# Edits to a minibinder against a Clostridium hexapeptide repeat-containing transferase

The target was a hexapeptide repeat-containing transferase from Clostridium.

Target sequence: MKVISKIDNKFRYYLNKIRCSAFGKNSYIDKSVKVFFYKGLYLGDFVSIYYNNFIMNENGKISFGNNSHIAPGGYVNCNNSNIIIGNDVAIGPQCCLIAYSNYYKATKTGLDIHTVISGDIKIGSNVFIGSNVTILPGVSIADNCVIGAGSVVNKDICTSGVYAGSPVVKIKDLNI

Starting binder sequence: MSELEAELPRRLARFMAKNAQLIAEIEANPPDSPETLKIYEQKFDAIEKEADEVIKLADKVRAEEAKEAGEKESN

This is the structural model for those sequences.
């Protein structure tokens, strides 16, 4: 029913204005999005978090600059860590932003799988990230980058350009 | 914990409850005329005014938390 939908949309906008630490003008979080800690969520203006994103941010912060979005079906983990996303960033569907994860350690008696790895992720401004991209702990991505679909970003990307692959390599320069 | 920090959860819960009541009312008696639609919109306008007050409270709480964090780090 159209009346209920209108009221629900306004309710969610006000709810997010109240519960997020920052929630800018015309920003949107779909009702299907799971956020573990709303006080760790900072959205600028015109930010959209689309359907079925999971934001696991216990004791962690994630911030979005203006005009940025994360398309449906992503997994974001910044427990005990931070993710900073700049302005004009498009993050494609089913991406994984992993600033905190279970990890492994080789020992004399075998693998220990009960360790953790943590490192803040920073994505600059004017960045296009294709679908099914995985960004690993501690990675920084410079401004003016394109990350091809299906890539694994396992190291800093320090200069503008088009990058792709698992692991990523620079494919070409941008004339900017 | 400040009195503002304790008040915010209560005010937020009250705002959420009022919105849920309005939704339930509309589901039980769907609007079938411009007049009944206007009545529901007026009821939501009252809830919207309360939301503005809760937002102001949340802003005060956030400002208080930022001040306390700065004082704690400076020792």
């Amino acid at each position: 029913m159209k009346v209920i939908s209108k009221i629900d949309n306004k309710f969610r906008y006000y709810l997010n204005k109240i519960r997020c630490s920052a929630f800018g003008k015309n920003s949107y979080i779909d009702k299907s999005v799971k956020v573990f800690f709303y006080k760790g969520l900072y959205l600028g203006d015109f930010v959209s978090i689309y359907y079925n994103n999971f934001i696991m941010n216990e004791n962690g912060k994630i911030s979005f600059g203006n005009n940025s979005h994360i398309a449906p079906g992503g997994y974001v983990n910044c427990n005990n860590s931070n993710i900073i996303i700049g302005n004009d960033v498009a993050i494609g569907p089913q991406c994984c932003l992993i600033a905190y994860s279970n990890y492994y350690k080789a020992t004399k008696t075998g693998l220990d799988i009960h360790t953790v790895i943590s490192g803040d992720i920073k994505i600059g401004s004017n960045v296009f990230i294709g679908s099914n991209v995985t960004i690993l702990p501690g990675v920084s991505i410079a401004d003016n980058c394109v990350i091809g679909a299906g890539s694994v970003v396992n190291k800093d990307i320090c200069t503008s350009g088009v990058y792709a692959g698992s692991p990523v390599v620079k494919i070409k320069d941008l004339n900017i | 914990m400040s009195e503002l920090e304790a008040e915010l959860p209560r005010r937020l819960a009250r705002f959420m409850a009022k919105n849920a009541q309005l939704i339930a009312e509309i589901e039980a008696n769907p609007p079938d005329s411009p007049e009944t639609l206007k009545i529901y919109e007026q009821k939501f306008d009252a809830i919207e005014k309360e939301a503005d007050e809760v937002i102001k409270l949340a802003d005060k709480v956030r400002a208080e938390e930022a001040k306390e964090a700065g004082e704690k780090e400076s020792n």

All structures and binding effects described here were predicted by computation, and none was measured in the laboratory.

(1) R62S, in the binder's second helix, ranked worse than the starting design. The arginine had hydrogen-bonded to the backbone of target I18, C20 and S21 and rested against S21, where the target passes from helix into loop. With serine, the binder could not be placed reliably on the target. Serine is probably too short to replace a side chain that can reach several backbone groups at once. The starting sequence remained the working design.

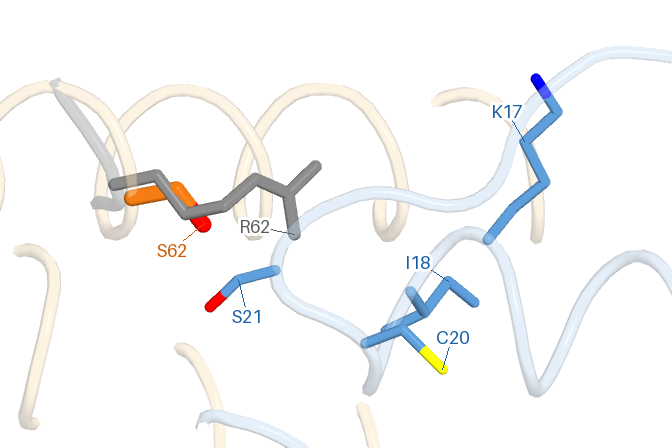
R62S overlaid on the earlier design's pose near target K17, I18, C20 and S21, with the old side chain in gray, the new one in orange and target residues in blue. Dashes in these pictures mark polar contacts in a single prediction; the discussion ignores those that don't recur across predictions.

(2) With L8I/L22I/A51I, predicted affinity fell. In the first helix, binder L8 and L22 had only grazed target I18 and I7, respectively, while A51 in the second helix had packed against target Y14. The new complex was too uncertain for its contacts to be read. A branched isoleucine may have crowded the space that alanine occupied beside the tyrosine ring, but the three edits were not separated. None was kept.

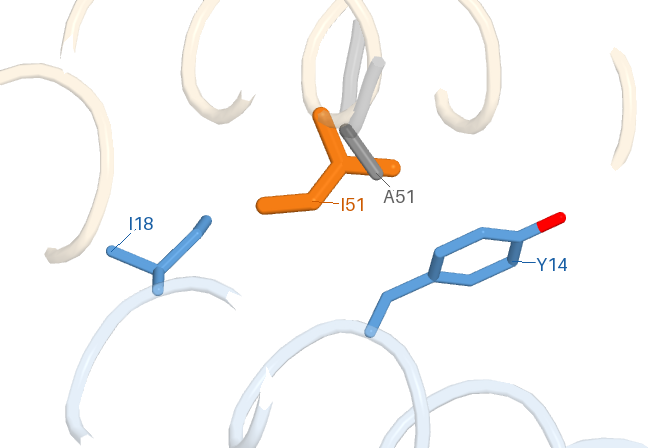
A51I, shown with target Y14 and I18.

(3) M16I/N19V/E65K was expected to be a weaker binder than the working design. Binder M16 and N19, in the first helix, had both lain against target F11, and M16 also reached target L15. Binder E65, in the second helix, had formed a salt bridge with target K39. No dependable binding mode emerged after the edits. Placing one lysine near another could have been unfavorable, as could adding two β-branched residues to a helix. The set was discarded.

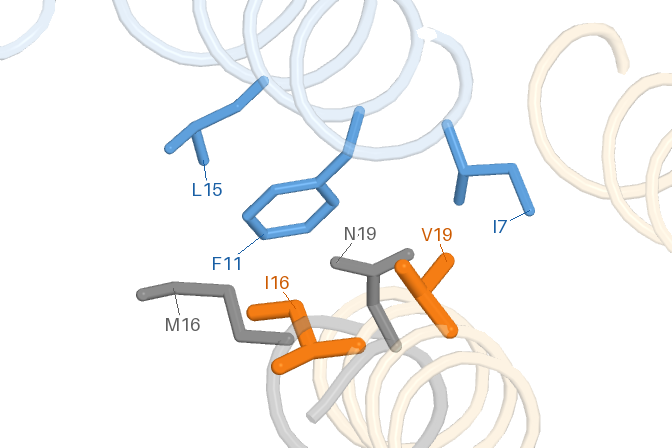
M16I and N19V, shown with target I7, F11 and L15.

(4) L37D raised predicted affinity by a large margin. The leucine, in the second helix, had packed on target V3, which the aspartate only brushed. One helical turn away, binder E41 gained a salt bridge with target K6. Since this was a single edit, the gain belonged to it, although its route appeared indirect. A small acidic residue may have let this part of the helix settle more favorably near the target's lysines, outweighing the lost hydrophobic contact. This became the working design.

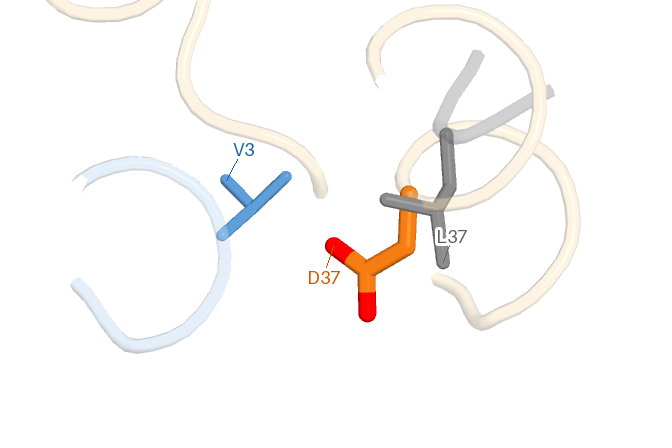
L37D, shown with target V3.

(5) E27D/D37N/R62Q ranked far worse than the working design. Binder E27, in the first helix, and D37 had made only marginal contact with target I4 and V3, respectively. Binder R62 had been hydrogen-bonded to the backbone of target K17, I18 and C20. The edited binder had no well-defined position. Losing the arginine was a plausible cause, given design 1, but the charge introduced in design 4 was removed at the same time. The edits were dropped.

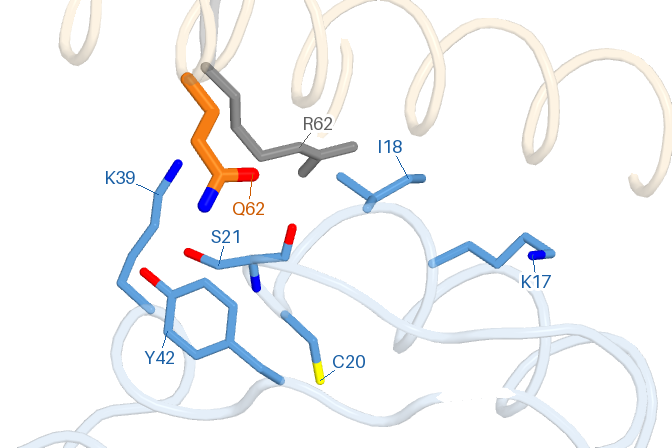
R62Q overlaid on the earlier design's pose, with target K17, I18, C20, S21, K39 and Y42.

(6) Predicted affinity was much lower for N19I/I26Y/A58T. In the first helix, binder N19 had contacted target F11, and I26 had covered target M1 and I4. In the second, A58 had sat against target I18. The model gave no trustworthy arrangement for the new complex. All three replacements added bulk or branching at existing contacts, so crowding was possible, though it could not be traced to one site. The working design was unchanged.

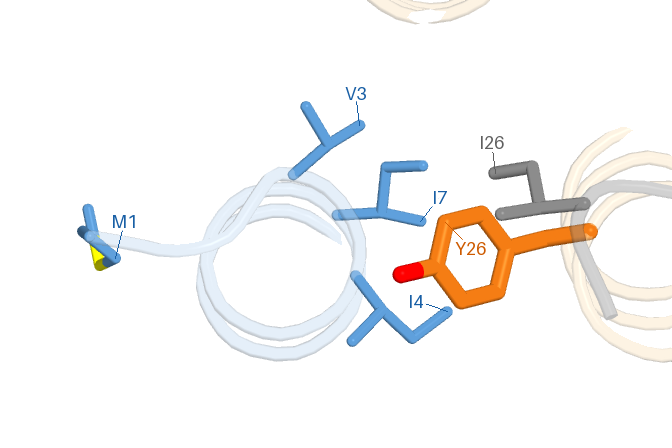
I26Y, shown with target M1, V3, I4 and I7.

(7) L12V/F15W/E65Q was expected to enhance affinity. In the first helix, binder F15 had packed on target F11, Y14 and I18, and tryptophan kept these contacts while adding target L15. Valine at binder position 12 only skimmed target I18, on which leucine had packed. Glutamine at 65 gave up the salt bridge with target K39 and found no lasting partner. Broader coverage of the hydrophobic face by the indole ring was the most evident explanation, but F15W was not tested alone. All three edits were carried forward.

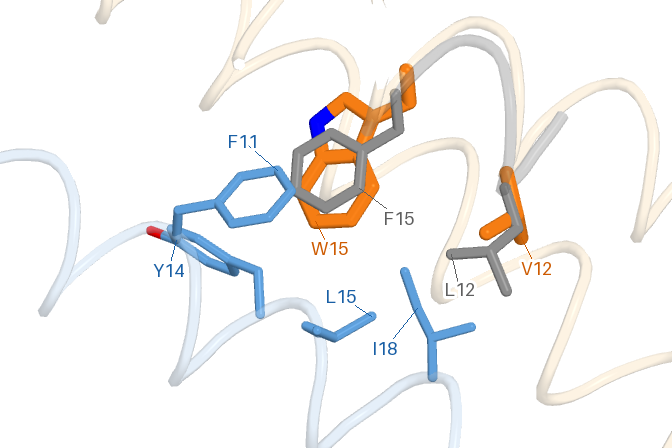
F15W and L12V, shown with target F11, Y14, L15 and I18.

(8) W15V/A58G/R62L caused a steep fall in predicted affinity, and the working design stood. The edits removed the tryptophan spanning target F11, Y14, L15 and I18, the alanine methyl group against target I18, and the arginine's hydrogen bonds to the target backbone. How the resulting binder would sit was unresolved. Leucine relieved the proximity of binder R62 to the like-charged target K39, but any benefit was apparently outweighed by the combined losses. Glycine may also have loosened the second helix.

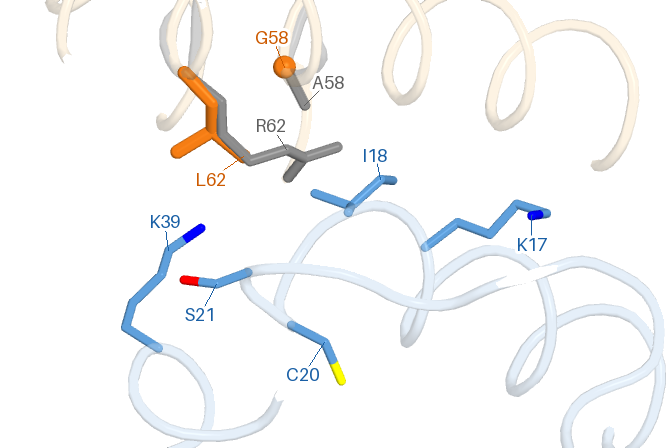
R62L and A58G overlaid on the earlier design's pose, with target K17, I18, C20, S21 and K39.

(9) M16I left predicted affinity essentially unchanged. Both methionine and isoleucine packed on target F11 from the first helix, suggesting that either hydrophobic side chain could serve there. This also made M16I a less likely cause of the decline in design 3, although the surrounding sequence had since changed. The working design retained methionine.

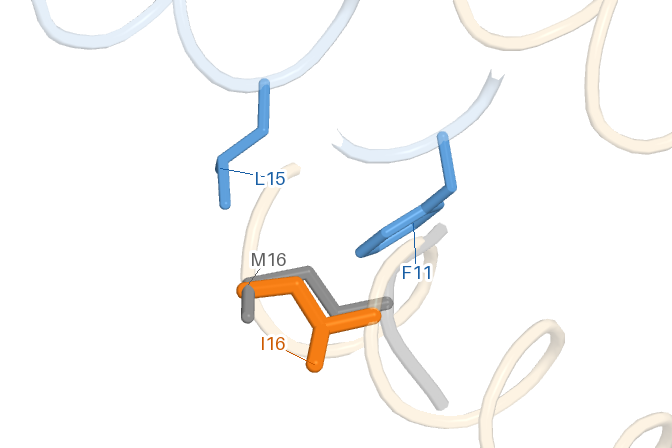
M16I, shown with target F11 and L15.

(10) I23F was expected to reduce affinity. Isoleucine, in the first helix, had packed on target I4 and I7, and phenylalanine extended this to target D8 and F11. Elsewhere, binder E41 gained contact with target V3, while binder P30, in the loop between the helices, lost contact with target M1. The contacts did not clearly explain the decline. The larger ring may have shifted this end of the binder, and touching more of the target brought no advantage. Isoleucine was kept.

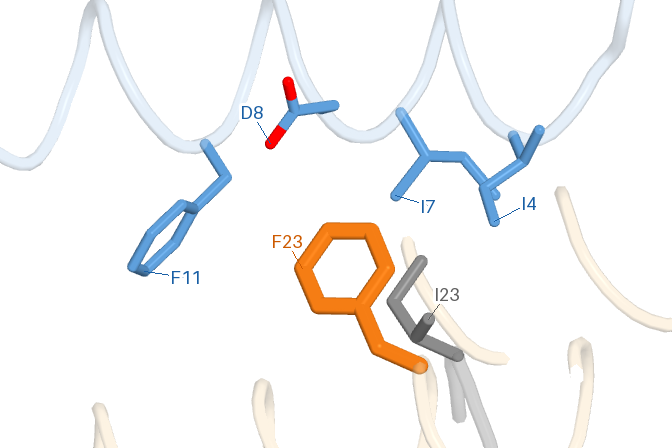
I23F, shown with target I4, I7, D8 and F11.

(11) D37Y/E41R/A58K was predicted to be a much weaker binder. In the second helix, D37 had lightly touched target V3, E41 had paired with target K6, and A58 had packed on target I18. The prediction did not settle on a credible complex. The edits removed two negative charges and added two positive ones opposite a lysine-rich surface, making repulsion a reasonable inference. The larger side chains at 37 and 58 may also have fitted poorly. None was adopted.

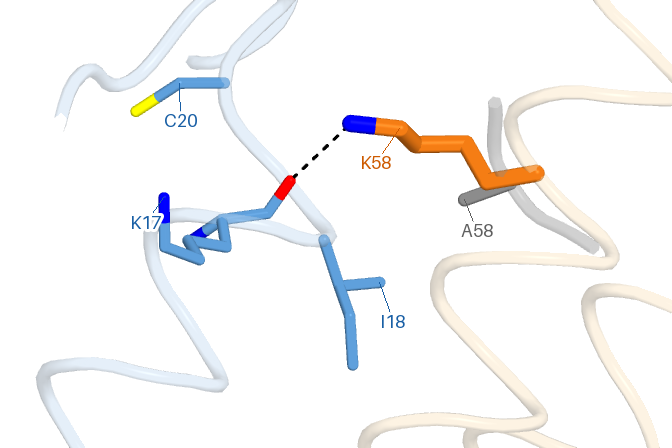
A58K, shown with target K17, I18 and C20.

(12) On its own, E48Y lowered predicted affinity sharply. The glutamate, in the second helix, had both packed against target Y14 and hydrogen-bonded to it. With tyrosine, the binder's placement became uncertain. A flexible carboxylate probably suited the target's phenolic hydroxyl and nearby K10, with which it had formed a salt bridge in the starting design, better than a bulky neutral ring did. E48 stayed in the working design.

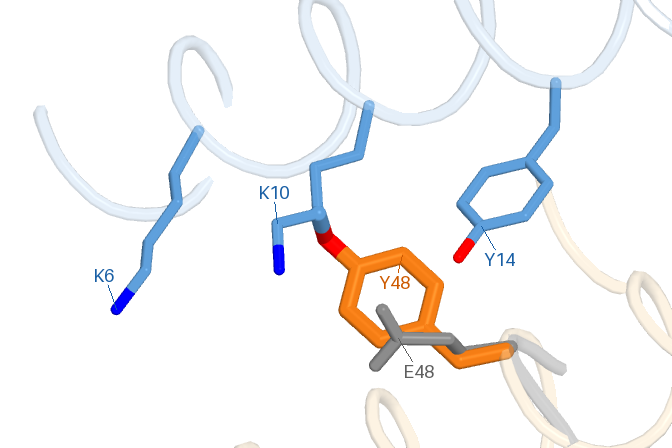
E48Y, shown with target K6, K10 and Y14.

(13) I23V/Y40F/E41R ranked far below the working design and was set aside. Binder I23 had packed on target I4 and I7, and Y40, in the second helix, had made slight contact with target V3 and I7. No reliable interface was obtained for comparison. Valine and phenylalanine each trimmed a small group, whereas E41R reversed the charge that had paired with target K6. Its presence here and in design 11 made that reversal the leading suspect, although it was never isolated.

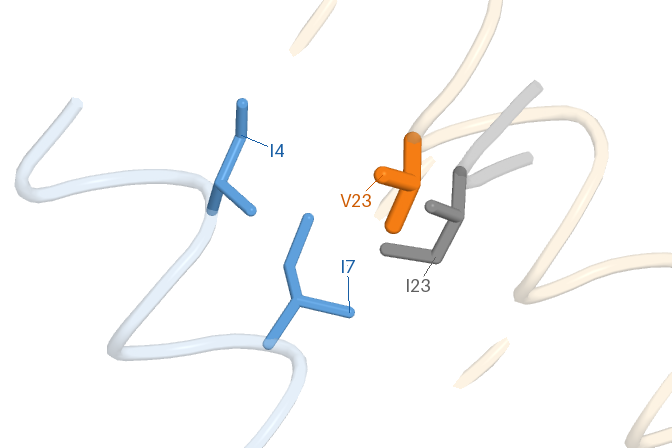
I23V, shown with target I4 and I7.

(14) Predicted affinity was lower with W15V/M16Y/A51V. Valine at binder position 15 touched only target F11, losing the tryptophan's contacts with target Y14, L15 and I18. Tyrosine at 16 added target L15 to its contact with F11, and valine at 51 added target F11 to its contact with Y14. These additions apparently did not replace the broad aromatic surface, though they may have carried costs of their own. The working design did not change.

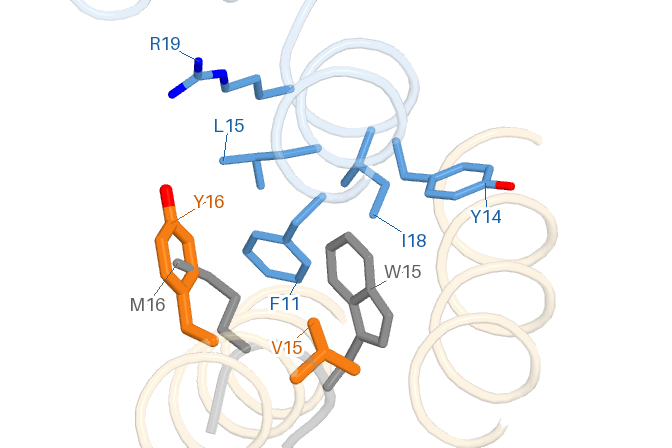
W15V and M16Y, shown with target F11, Y14, L15, I18 and R19.

(15) M16V/N19G/D52F ranked better than the working design. Binder M16 and N19 had packed on target F11, which valine and glycine only grazed, with the valine also brushing target L15. In the second helix, D52 had scarcely reached target Y14, whereas phenylalanine packed against it. Binder V12 gained packing on target I18, and D37 and E41 on target V3, while P30 lost contact with target M1. The new aromatic contact, together with less bulk beside target F11, may have let the helices seat more closely. Individual contributions were unknown, and all three edits entered the working design.

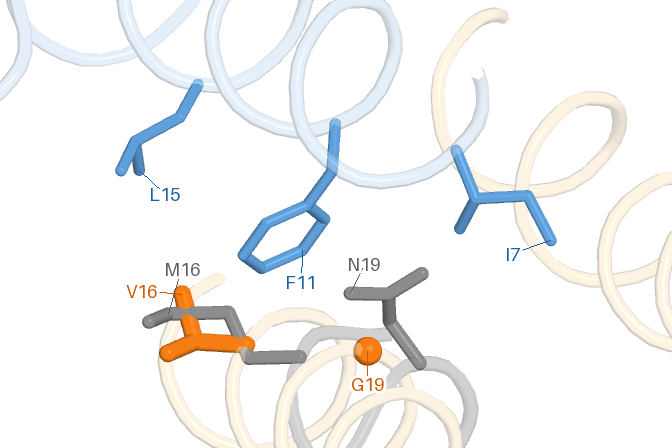
M16V and N19G, shown with target I7, F11 and L15.

(16) P31R/I55R/R62I was expected to reduce affinity greatly. Binder P31, in the loop, had packed on target V3, and I55, in the second helix, on target Y14, K17 and I18. Binder R62 had still held the target backbone at K17, I18 and C20. The variant could not be positioned with confidence. It put positive charges at two nonpolar contacts and removed the arginine's hydrogen bonds, any of which could have contributed. The edits were rejected.

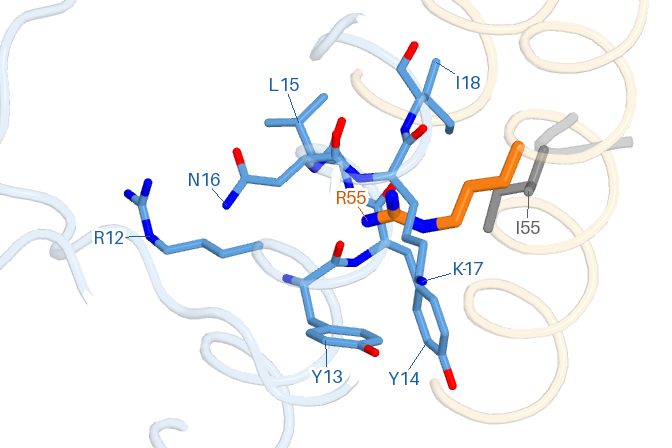
I55R overlaid on the earlier design's pose, with target R12, Y13, Y14, L15, N16, K17 and I18.

Design 15 was the best overall, carrying L12V/F15W/M16V/N19G/L37D/D52F/E65Q. It ranked far better than the starting design, and its interface was predicted with confidence.

Final binder sequence: MSELEAELPRRVARWVAKGAQLIAEIEANPPDSPETDKIYEQKFDAIEKEAFEVIKLADKVRAEQAKEAGEKESN

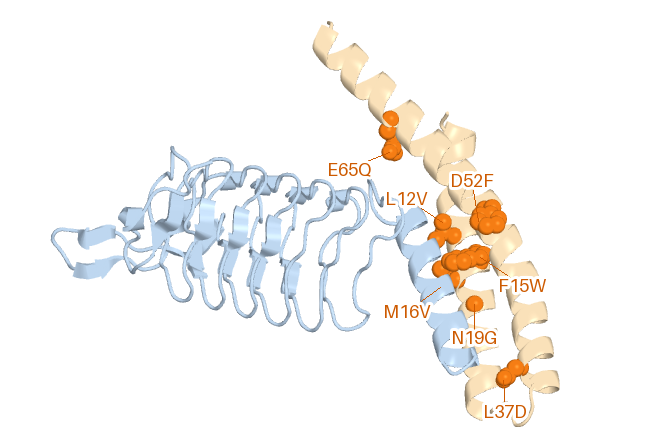
The whole final complex, with the target in pale blue, the binder in pale orange and side chains that differ from the start as orange spheres.

The predictions favored a binder that covered the target's helical face at F11, Y14, L15 and I18 with a broad aromatic side chain, tryptophan, at position 15. Around it, binder A51, F52 and I55 packed on target Y14, and V12, V54, I55 and A58 on target I18. Small residues at binder positions 16 and 19 were accommodated beside target F11. Toward the target's N terminus, binder I26 and P31 supplied nonpolar contacts, and isoleucine was preferred to phenylalanine at 23.

The clearest single-edit evidence concerned charged residues. The predictions favored aspartate over leucine at binder position 37, glutamate at 48 to hydrogen-bond with target Y14, and arginine at 62 to reach the backbone of target K17, I18 and C20. Glutamate at 41, paired with target K6, also appeared worth keeping, while the salt bridge from position 65 was dispensable. The results argued against replacing binder R62 or putting tyrosine at 48. More tentatively, since these edits came in groups, they argued against shrinking position 15, replacing the alanines at 51 and 58, or adding positive charge opposite the target's lysines.